# Mutating a minibinder against a phage tail assembly protein

A methionine sits among glutamates on one helix of the target, a phage tail assembly protein from Desulfovibrionaceae, making a greasy spot on an acidic surface. A 64-residue minibinder faces this site with its first and third helices. All structures and binding effects here are computed rather than measured.

Target sequence, possibly one domain of the protein: MEKKQVKLLEPIIVGGEELTEITIRRSTVGDEEDAMEMAIRLKRPKNSVTVEVCMFSKLTRLPYDAIRSLYGPDYTALREALNELNAPEGEDPTMTPETDGMPERSLED

Starting binder and first lead: SRRTRERQARLLLELARAAGIPVDESQLEPIRAMVEELQRRGARRGRRITVAELADEILRRLRS

In silico complex, binder last:
């Protein structure tokens, strides 16, 4: 699985549009490096939370401030979605396993 | 890869400085070792440690 959709309990406004759902893709090492660089340039990181917001901003293609504005439970759901996308083969028991070789782009696009 | 680990360690050093932690180049190898340790720990749990988890733990250790 290459992407997941996260339904928001509290919609957000981005570019004048109301979003009730956001899509997040799996991360690469390059995304992680870019998130760290972005956090360094923001000149306001006090802890690792800024790096995580930068990472989610990149993976969802939503502005940094939109991610910062998420209702806390929705932010937690976003984090869990990424953890599932980045899980290797062993995640499994009763749910359909995520497949690295069979991306779900056609369903998400 | 080793080149990727070296780049991550340098970015984490710069991030620590941006966060106000007084570190210098002598911390580069300790940071690299911490990254490797944390990734090995994640691999034993069947998942990759995220950049946010890396940053959180490394900054915590550098502050202590």
């Amino acid at each position: 699985m290459e992407k997941k959709q996260v339904k928001l309990l509290e919609p957000i406004i981005v570019g004048g549009e109301e979003l009730t759902e956001i899509t997040i893709r799996r991360s690469t090492v390059g995304d992680e490096e870019d998130a760290m660089e972005m956090a360094i340039r923001l000149k306001r990181p006090k802890n690792s939370v800024t790096v995580e917001v930068c990472m989610f901003s990149k993976l969802t293609r939503l502005p940094y401030d939109a991610i910062r504005s998420l209702y806390g439970p929705d932010y937690t759901a976003l984090r869990e979605a990424l953890n599932e996308l980045n899980a290797p083969e062993g995640e499994d028991p009763t749910m359909t396993p995520e497949t690295d070789g069979m991306p779900e782009r056609s369903l998400e696009d | 890869s080793r080149r990727t680990r070296e780049r991550q360690a340098r970015l984490l050093l710069e991030l620590a400085r941006a966060a106000g932690i007084p570190v210098d180049e002598s911390q580069l190898e300790p940071i690299r070792a911490m990254v490797e340790e944390l990734q090995r720990r994640g691999a034993r749990r069947g998942r990759r440690i995220t950049v946010a988890e890396l940053a959180d733990e490394i900054l915590r250790r550098l502050r202590s």

## Variant 1

The binder's mutations are Leu12 to Gln, Arg47 to Lys and Ala55 to Gly. Leu12 in helix 1 rests on target Met36, loop residue Arg47 has no regular partner, and Ala55 in helix 3 grazes target Val51.

Next to the current lead, this variant is predicted to bind far worse, and it is dropped. No reliable pose emerges. Lost hydrophobic packing or a helix loosened by glycine could be responsible.

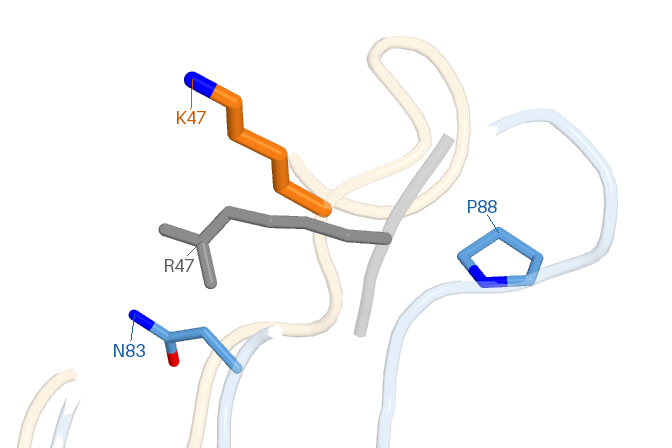
Arg47 to Lys overlaid on the lead's pose, with the old side chain gray, the new one orange, and target Asn83 and Pro88 blue. Only one of the repeated predictions is pictured each time, with dashes for its possible hydrogen bonds; the text follows the consensus of the predictions, so the two can differ.

## Variant 2

Ala19 to Met in helix 1 comes with Ile49 to Lys and Thr50 to Lys in a loop. Ala19 brushes target Pro45, while the other two make no lasting contact.

Predicted effect on affinity: detrimental, so the lead stays. In a shifted pose, Met19 meets target Lys46 and Asn47, and Lys49 grazes target Glu32. Lys50 lies against target Leu82 and hydrogen-bonds to target Asn83. These added contacts do not explain the decline.

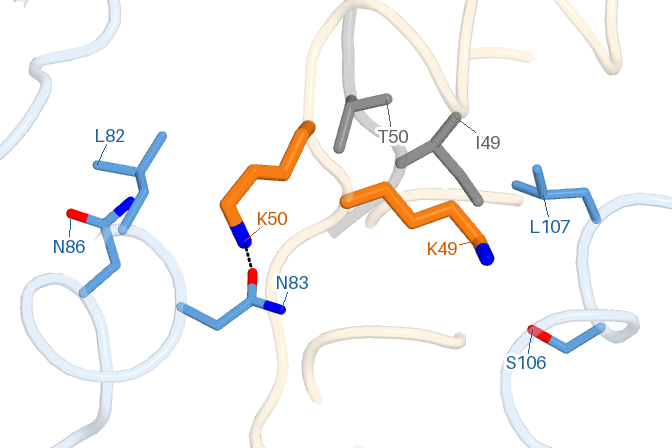
Thr50 to Lys and Ile49 to Lys, with target Leu82, Asn83 and Asn86.

## Variant 3

This variant combines Arg7 to Lys, Ile49 to Arg and Arg63 to Trp. Arg7 in helix 1 forms salt bridges with target Glu33 and Glu37, Ile49 is unengaged, and Arg63 in helix 3 hydrogen-bonds to the backbone of target Lys46.

If these mutations are introduced, binding is expected to suffer, so none is kept. The pose is uncertain. Shorter lysine may bridge the glutamates less well than arginine, though the mutations cannot be separated.

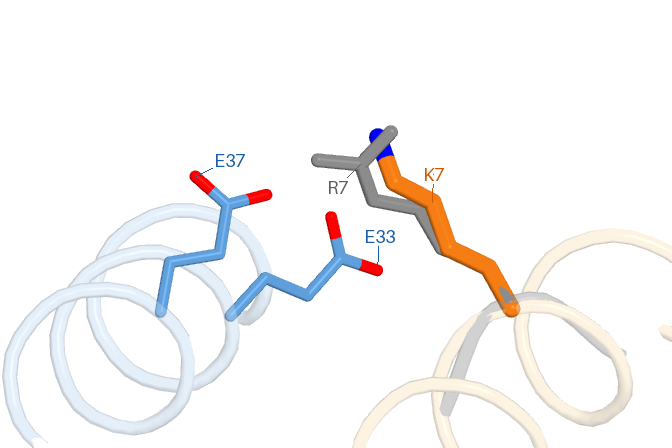
Arg7 to Lys overlaid on the lead's pose, with target Glu33 and Glu37.

## Variant 4

The mutations are Leu11 to His, Gly46 to Val and Val51 to Met. Leu11 in helix 1 lies across target Glu33, Met36 and Glu37, and loop residue Gly46 has no steady partner. Binder Val51 in helix 3 sits against target Glu32, Met36 and Val51.

Against the current lead, modelled binding is far worse, and the variant is discarded. It cannot be placed with confidence. Polar histidine and longer methionine may both fit poorly around target Met36.

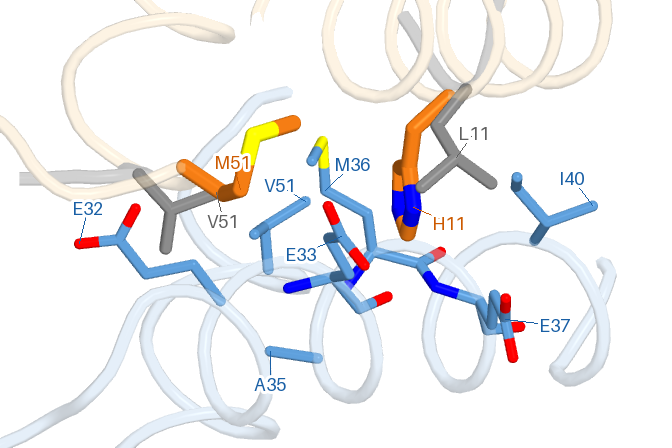
Leu11 to His and Val51 to Met overlaid on the lead's pose, with target Glu32, Glu33, Met36 and Val51.

## Variant 5

Leu15 to Gly removes a helix 1 side chain that touches target Ala39, Ile40 and Val51.

Effect on affinity: little or none expected, and the lead keeps leucine. Gly15 only skims target Met36, Ile40 and Lys46. The binder shifts, losing some packing at Leu11 and Ala52, but Arg7 gains a salt bridge to target Asp34 and Gln8 a hydrogen bond to target Glu33. These gains may offset the losses.

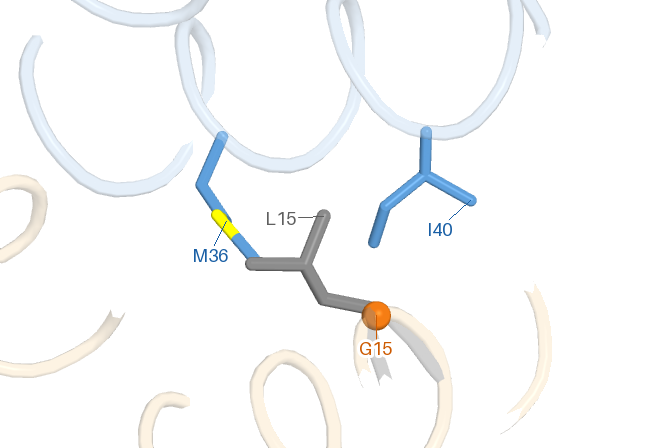
Leu15 to Gly, with the earlier binder overlaid on the new pose beside target Met36 and Ile40.

## Variant 6

Gln8 to Tyr alters a helix 1 residue in faint contact with target Val29, Glu33 and Met36.

With tyrosine introduced, the predicted verdict for binding is improvement, and this becomes the current lead. The pose adjusts, and Tyr8 presses against target Val29, Glu32, Glu33 and Met36, also hydrogen-bonding to that Glu32. Tyrosine probably suits this mixed surface by offering a broad ring to the nonpolar atoms and a hydroxyl to the carboxylate.

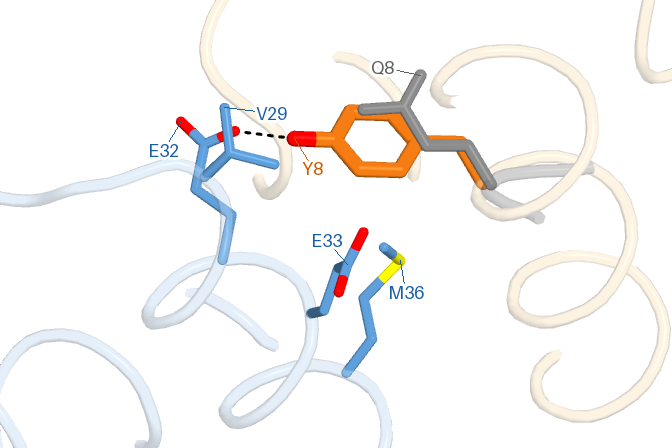
Gln8 to Tyr, with the earlier binder overlaid on the new pose beside target Val29, Glu32, Glu33 and Met36.

## Variant 7

Leu11 to Tyr accompanies Ala43 to Lys and Val51 to Asn. Binder Leu11 and Val51 both touch target Met36 and nearby glutamates, while Ala43 in helix 2 has no regular contact.

Compared with the current lead, the variant is predicted to bind far worse and is set aside. No dependable pose results. A bulky ring and a polar amide may be poor substitutes for the aliphatic groups around the methionine.

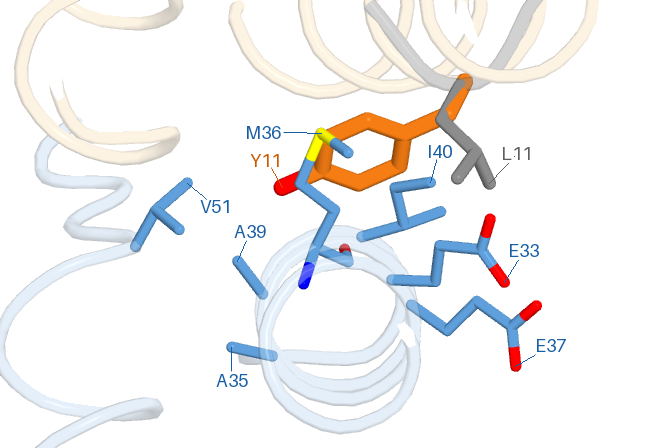
Leu11 to Tyr overlaid on the lead's pose, with target Glu33, Met36, Glu37 and Ile40.

## Variant 8

The mutations are Arg7 to Met, Ala19 to Ile and Arg44 to Glu. Arg7 now pairs with target Glu33, Ala19 is unengaged, and Arg44 in helix 2 grazes target Met102 and Pro103.

Computed effect on affinity: strongly detrimental, leaving the lead unchanged. The binder's placement is unresolved. Removing two arginines and adding a glutamate plausibly reduces attraction to this acidic site.

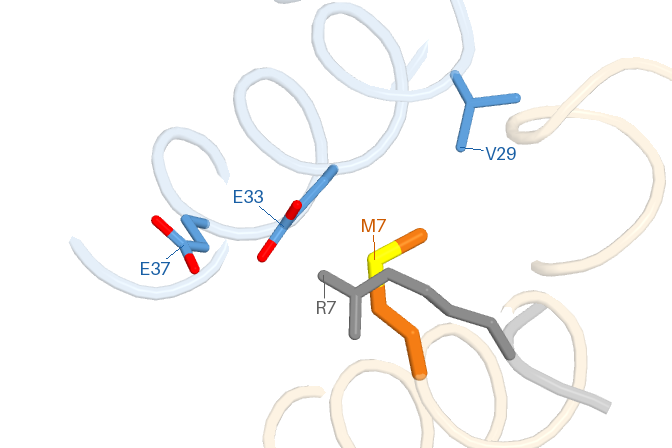
Arg7 to Met, with target Val29, Glu33 and Glu37.

## Variant 9

Tyr8 to Phe comes with Ala18 to Ser and Arg44 to Ser. Tyr8 covers its patch and hydrogen-bonds to target Glu32, Ala18 in helix 1 touches target Ile40, and Arg44 brushes target Met102 and Pro103.

If these are introduced, the prediction is impaired binding, so they are dropped. In a shifted pose, Phe8 loses the hydrogen bond and its packing with target Val29 and Met36. Ser18 meets target Lys46, and Ser44 has no partner. The missing hydroxyl is a plausible cause, but it is not isolated.

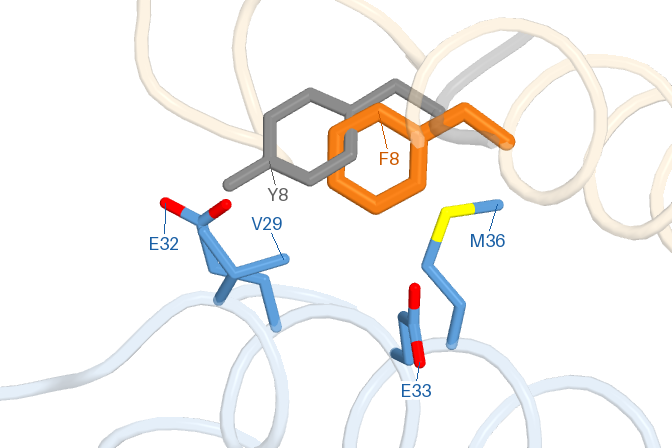
Tyr8 to Phe, with target Val29, Glu32, Glu33 and Met36.

## Variant 10

Arg45 to Glu reverses a helix 2 charge in light contact with target Ser106 and Asp109.

Next to the current lead, this variant is expected to bind worse, and arginine stays. The pose moves and Glu45 finds no stable contact. Repulsion from the target's acidic tail may contribute.

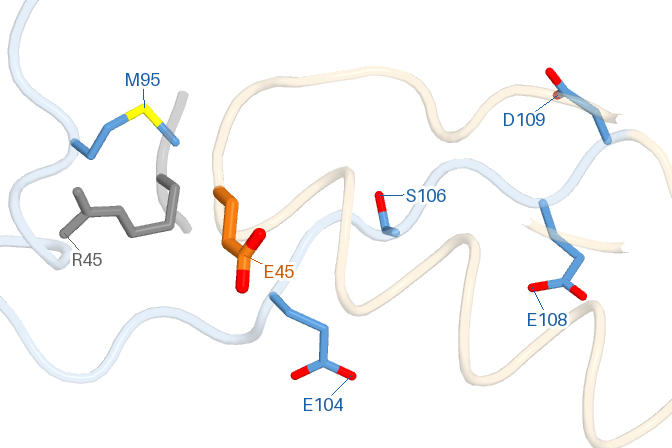
Arg45 to Glu, with target Glu104, Ser106, Glu108 and Asp109.

## Variant 11

Ala52 to Gly removes a helix 3 methyl group tucked against target Val51 and Glu52.

Predicted effect on affinity: strongly detrimental, so alanine is retained. No trustworthy pose is found. Glycine probably costs both close packing and helix stability.

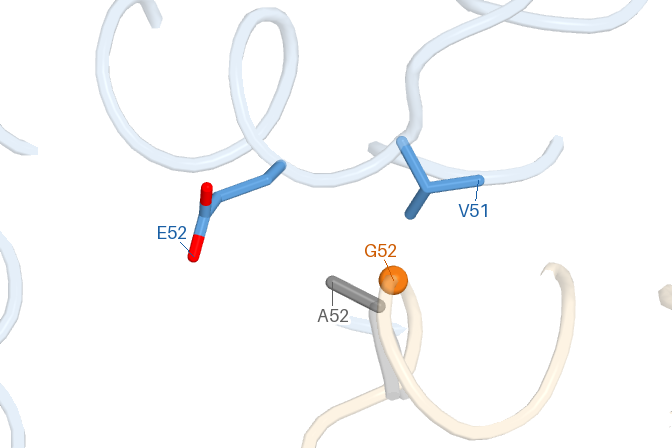
Ala52 to Gly overlaid on the lead's pose, with target Val51 and Glu52.

## Variant 12

Arg48 to His replaces a loop residue that forms a salt bridge with target Glu32.

With histidine in place, binding is predicted to improve, and the variant becomes the current lead. His48 hydrogen-bonds to target Glu32 and leans on target Asn86, while a shift brings binder Thr50 onto target Met55. The compact ring may allow a closer fit while preserving a polar link.

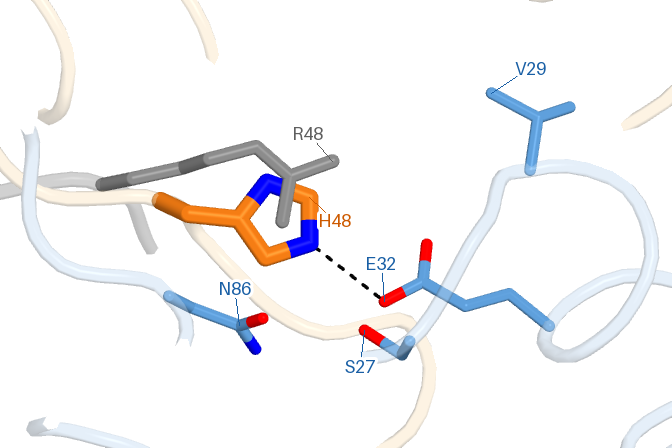
Arg48 to His, with target Ser27, Val29, Glu32 and Asn86.

## Variant 13

The mutations are Thr4 to Val, Glu6 to Arg and Leu59 to Phe. Thr4 in the opening loop touches target Val29, Glu6 in helix 1 has no steady partner, and Leu59 in helix 3 skims target Lys46.

Relative to the current lead, modelled binding is better, and all three are carried forward. Val4 and Arg6 make no lasting contact, and Phe59 still only skims the lysine. However, binder Arg5 gains packing with target Val29 and a salt bridge to target Glu33, and Arg7 regains its bridge to target Glu37. Some packing by binder Leu15, Thr50 and Ala52 is lost. The benefit seems indirect, perhaps electrostatic, and cannot be assigned to one mutation.

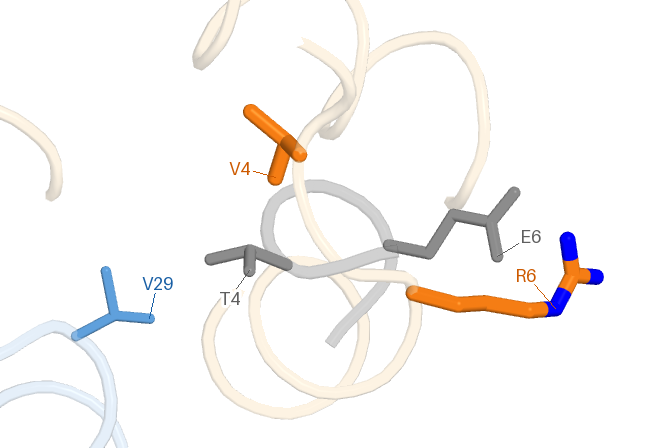
Thr4 to Val and Glu6 to Arg, with target Val29.

## Variant 14

Arg7 to Phe puts an aromatic ring where the binder pairs with target Glu33 and Glu37.

Expected effect on affinity: strongly detrimental, and the lead stands. No convincing pose appears. Phenylalanine cannot form salt bridges, and together with the lysine and methionine variants this suggests a preference for arginine itself.

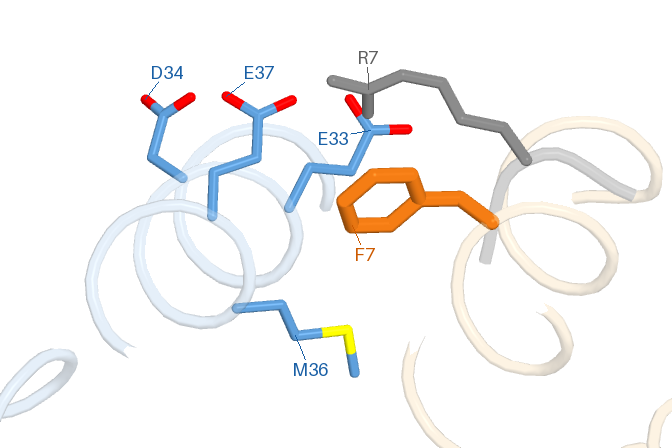
Arg7 to Phe, with target Glu33, Asp34, Met36 and Glu37.

## Variant 15

Tyr8 to Phe is joined by Ala18 to Arg and Phe59 to Leu. Tyr8 hydrogen-bonds to target Glu32, while Ala18 rests on target Lys46 and Phe59 grazes it.

If all three are introduced, the computed verdict is a large impairment, so none is kept. The pose is unreliable. The lost hydroxyl is again suspect, as is an arginine placed beside the target's lysine.

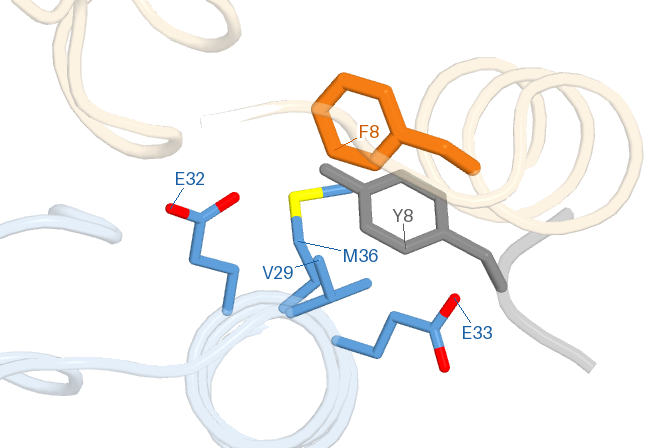
Tyr8 to Phe beside target Val29, Glu32, Glu33 and Met36.

## Variant 16

Leu12 to Ser changes a helix 1 residue lying against target Met36.

Beside the current lead, this variant is predicted to bind far worse, and leucine stays. Ser12 hardly reaches the methionine, and the binder shifts so that Phe59 meets target Asn47. As with glutamine earlier, a polar side chain probably cannot replace leucine's hydrophobic cover.

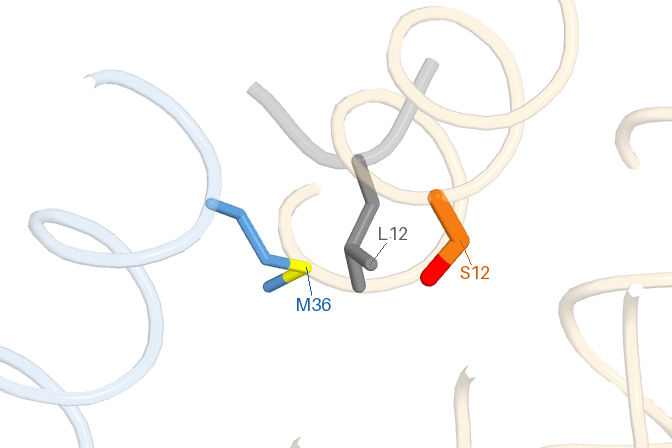
Leu12 to Ser, with target Met36.

## Variant 17

Glu14 to Lys reverses a helix 1 charge in glancing contact with target Ile40.

Effect on affinity: essentially none expected, so the lead is unchanged. Lys14 touches that isoleucine just as lightly, and binder Leu15 gains contact with target Lys46. The position seems too peripheral for its charge to matter much.

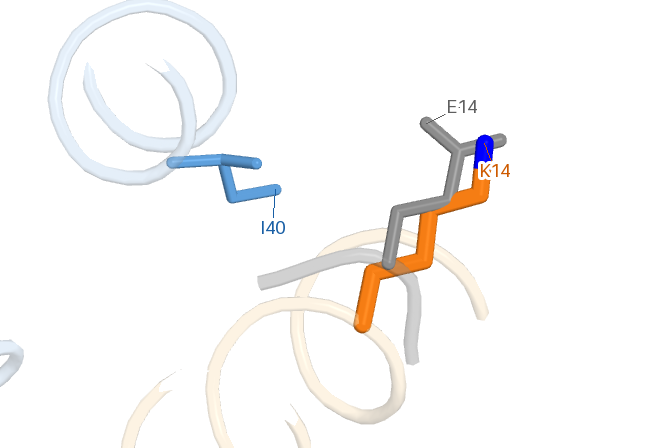
Glu14 to Lys, with target Ile40.

## Variant 18

This variant combines Glu14 to Arg, Arg44 to Glu and Ala52 to Gly. Glu14 grazes target Ile40, Arg44 now lacks a regular partner, and Ala52 sits against target Glu52.

With these introduced, binding is predicted to weaken, and the variant is dropped. In the shifted pose Arg14 settles on target Ile40, but Gly52 only brushes target Ser48 and Val51, and binder Arg5 leaves target Val29. Glycine is a likely contributor, given its earlier effect alone.

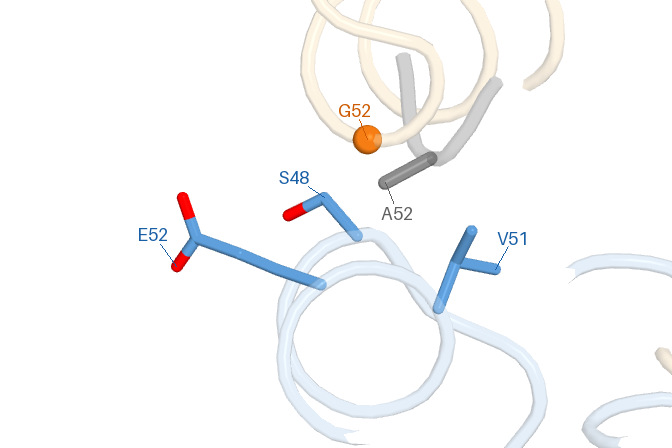
Ala52 to Gly, with target Ser48, Val51 and Glu52.

## Variant 19

Leu11 to Gln places an amide where leucine spans target Glu33, Met36 and Glu37.

Next to the current lead, computed binding is worse, and leucine is retained. Gln11 hydrogen-bonds to the backbone of target Glu33 and touches target Met36 and Ile40. Other contacts appear, but binder Arg5 loses its salt bridge to target Glu33, and Arg7 its bridge to target Glu37. These losses and the cost of burying a polar group may outweigh the gains.

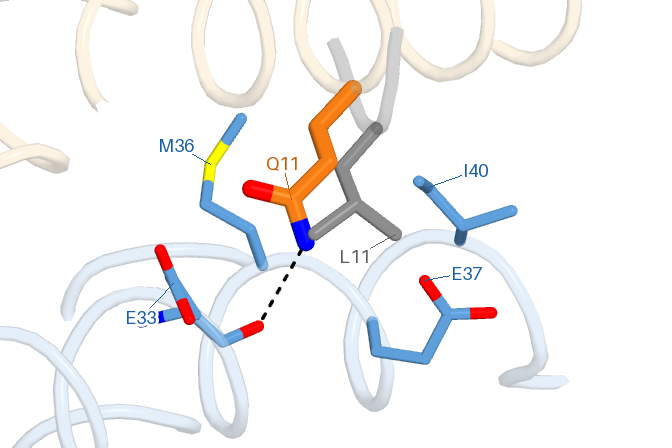
Leu11 to Gln, with target Glu33, Met36, Glu37 and Ile40.

## The resulting design

Variant 13 is the best overall, carrying Thr4 to Val, Glu6 to Arg, Gln8 to Tyr, Arg48 to His and Leu59 to Phe. It is predicted to bind far better than the start, with a confidently modelled interface.

Final sequence: SRRVRRRYARLLLELARAAGIPVDESQLEPIRAMVEELQRRGARRGRHITVAELADEIFRRLRS

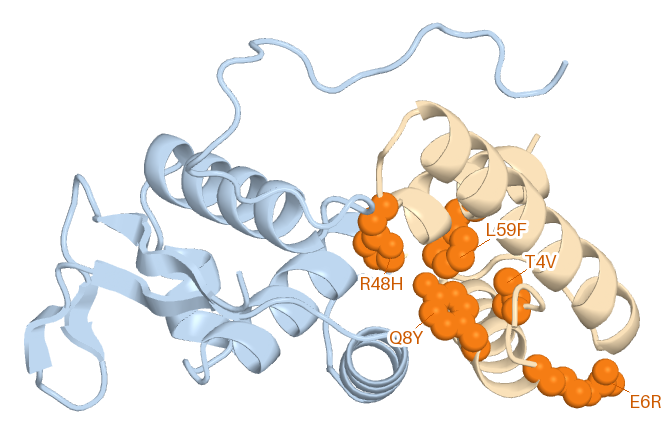
The final complex, with the target pale blue, the binder pale orange, and side chains that differ from the start as orange spheres.

## What this target wants

The predictions favor aliphatic cover around target Met36, supplied by binder Leu11, Leu12 and Val51, although that valine is only ever mutated in combination. Tyrosine at binder position 8 adds packing there and a hydrogen bond to target Glu32. That glutamate also engages binder position 48, where histidine is favored over arginine.

They also favor arginine facing the target's acids. Binder Arg7 bridges target Glu33 and Glu37, with Arg5 assisting at the former. On helix 3, binder Ala52 provides a small, close contact with target Glu52. Binder positions 14 and 15 appear more tolerant.

The predictions argue against polar replacements for binder Leu11 or Leu12, replacing Arg7, glycine at position 52 and glutamate at position 45. Removing the Tyr8 hydroxyl also looks unfavorable, though that evidence comes only from combined mutations.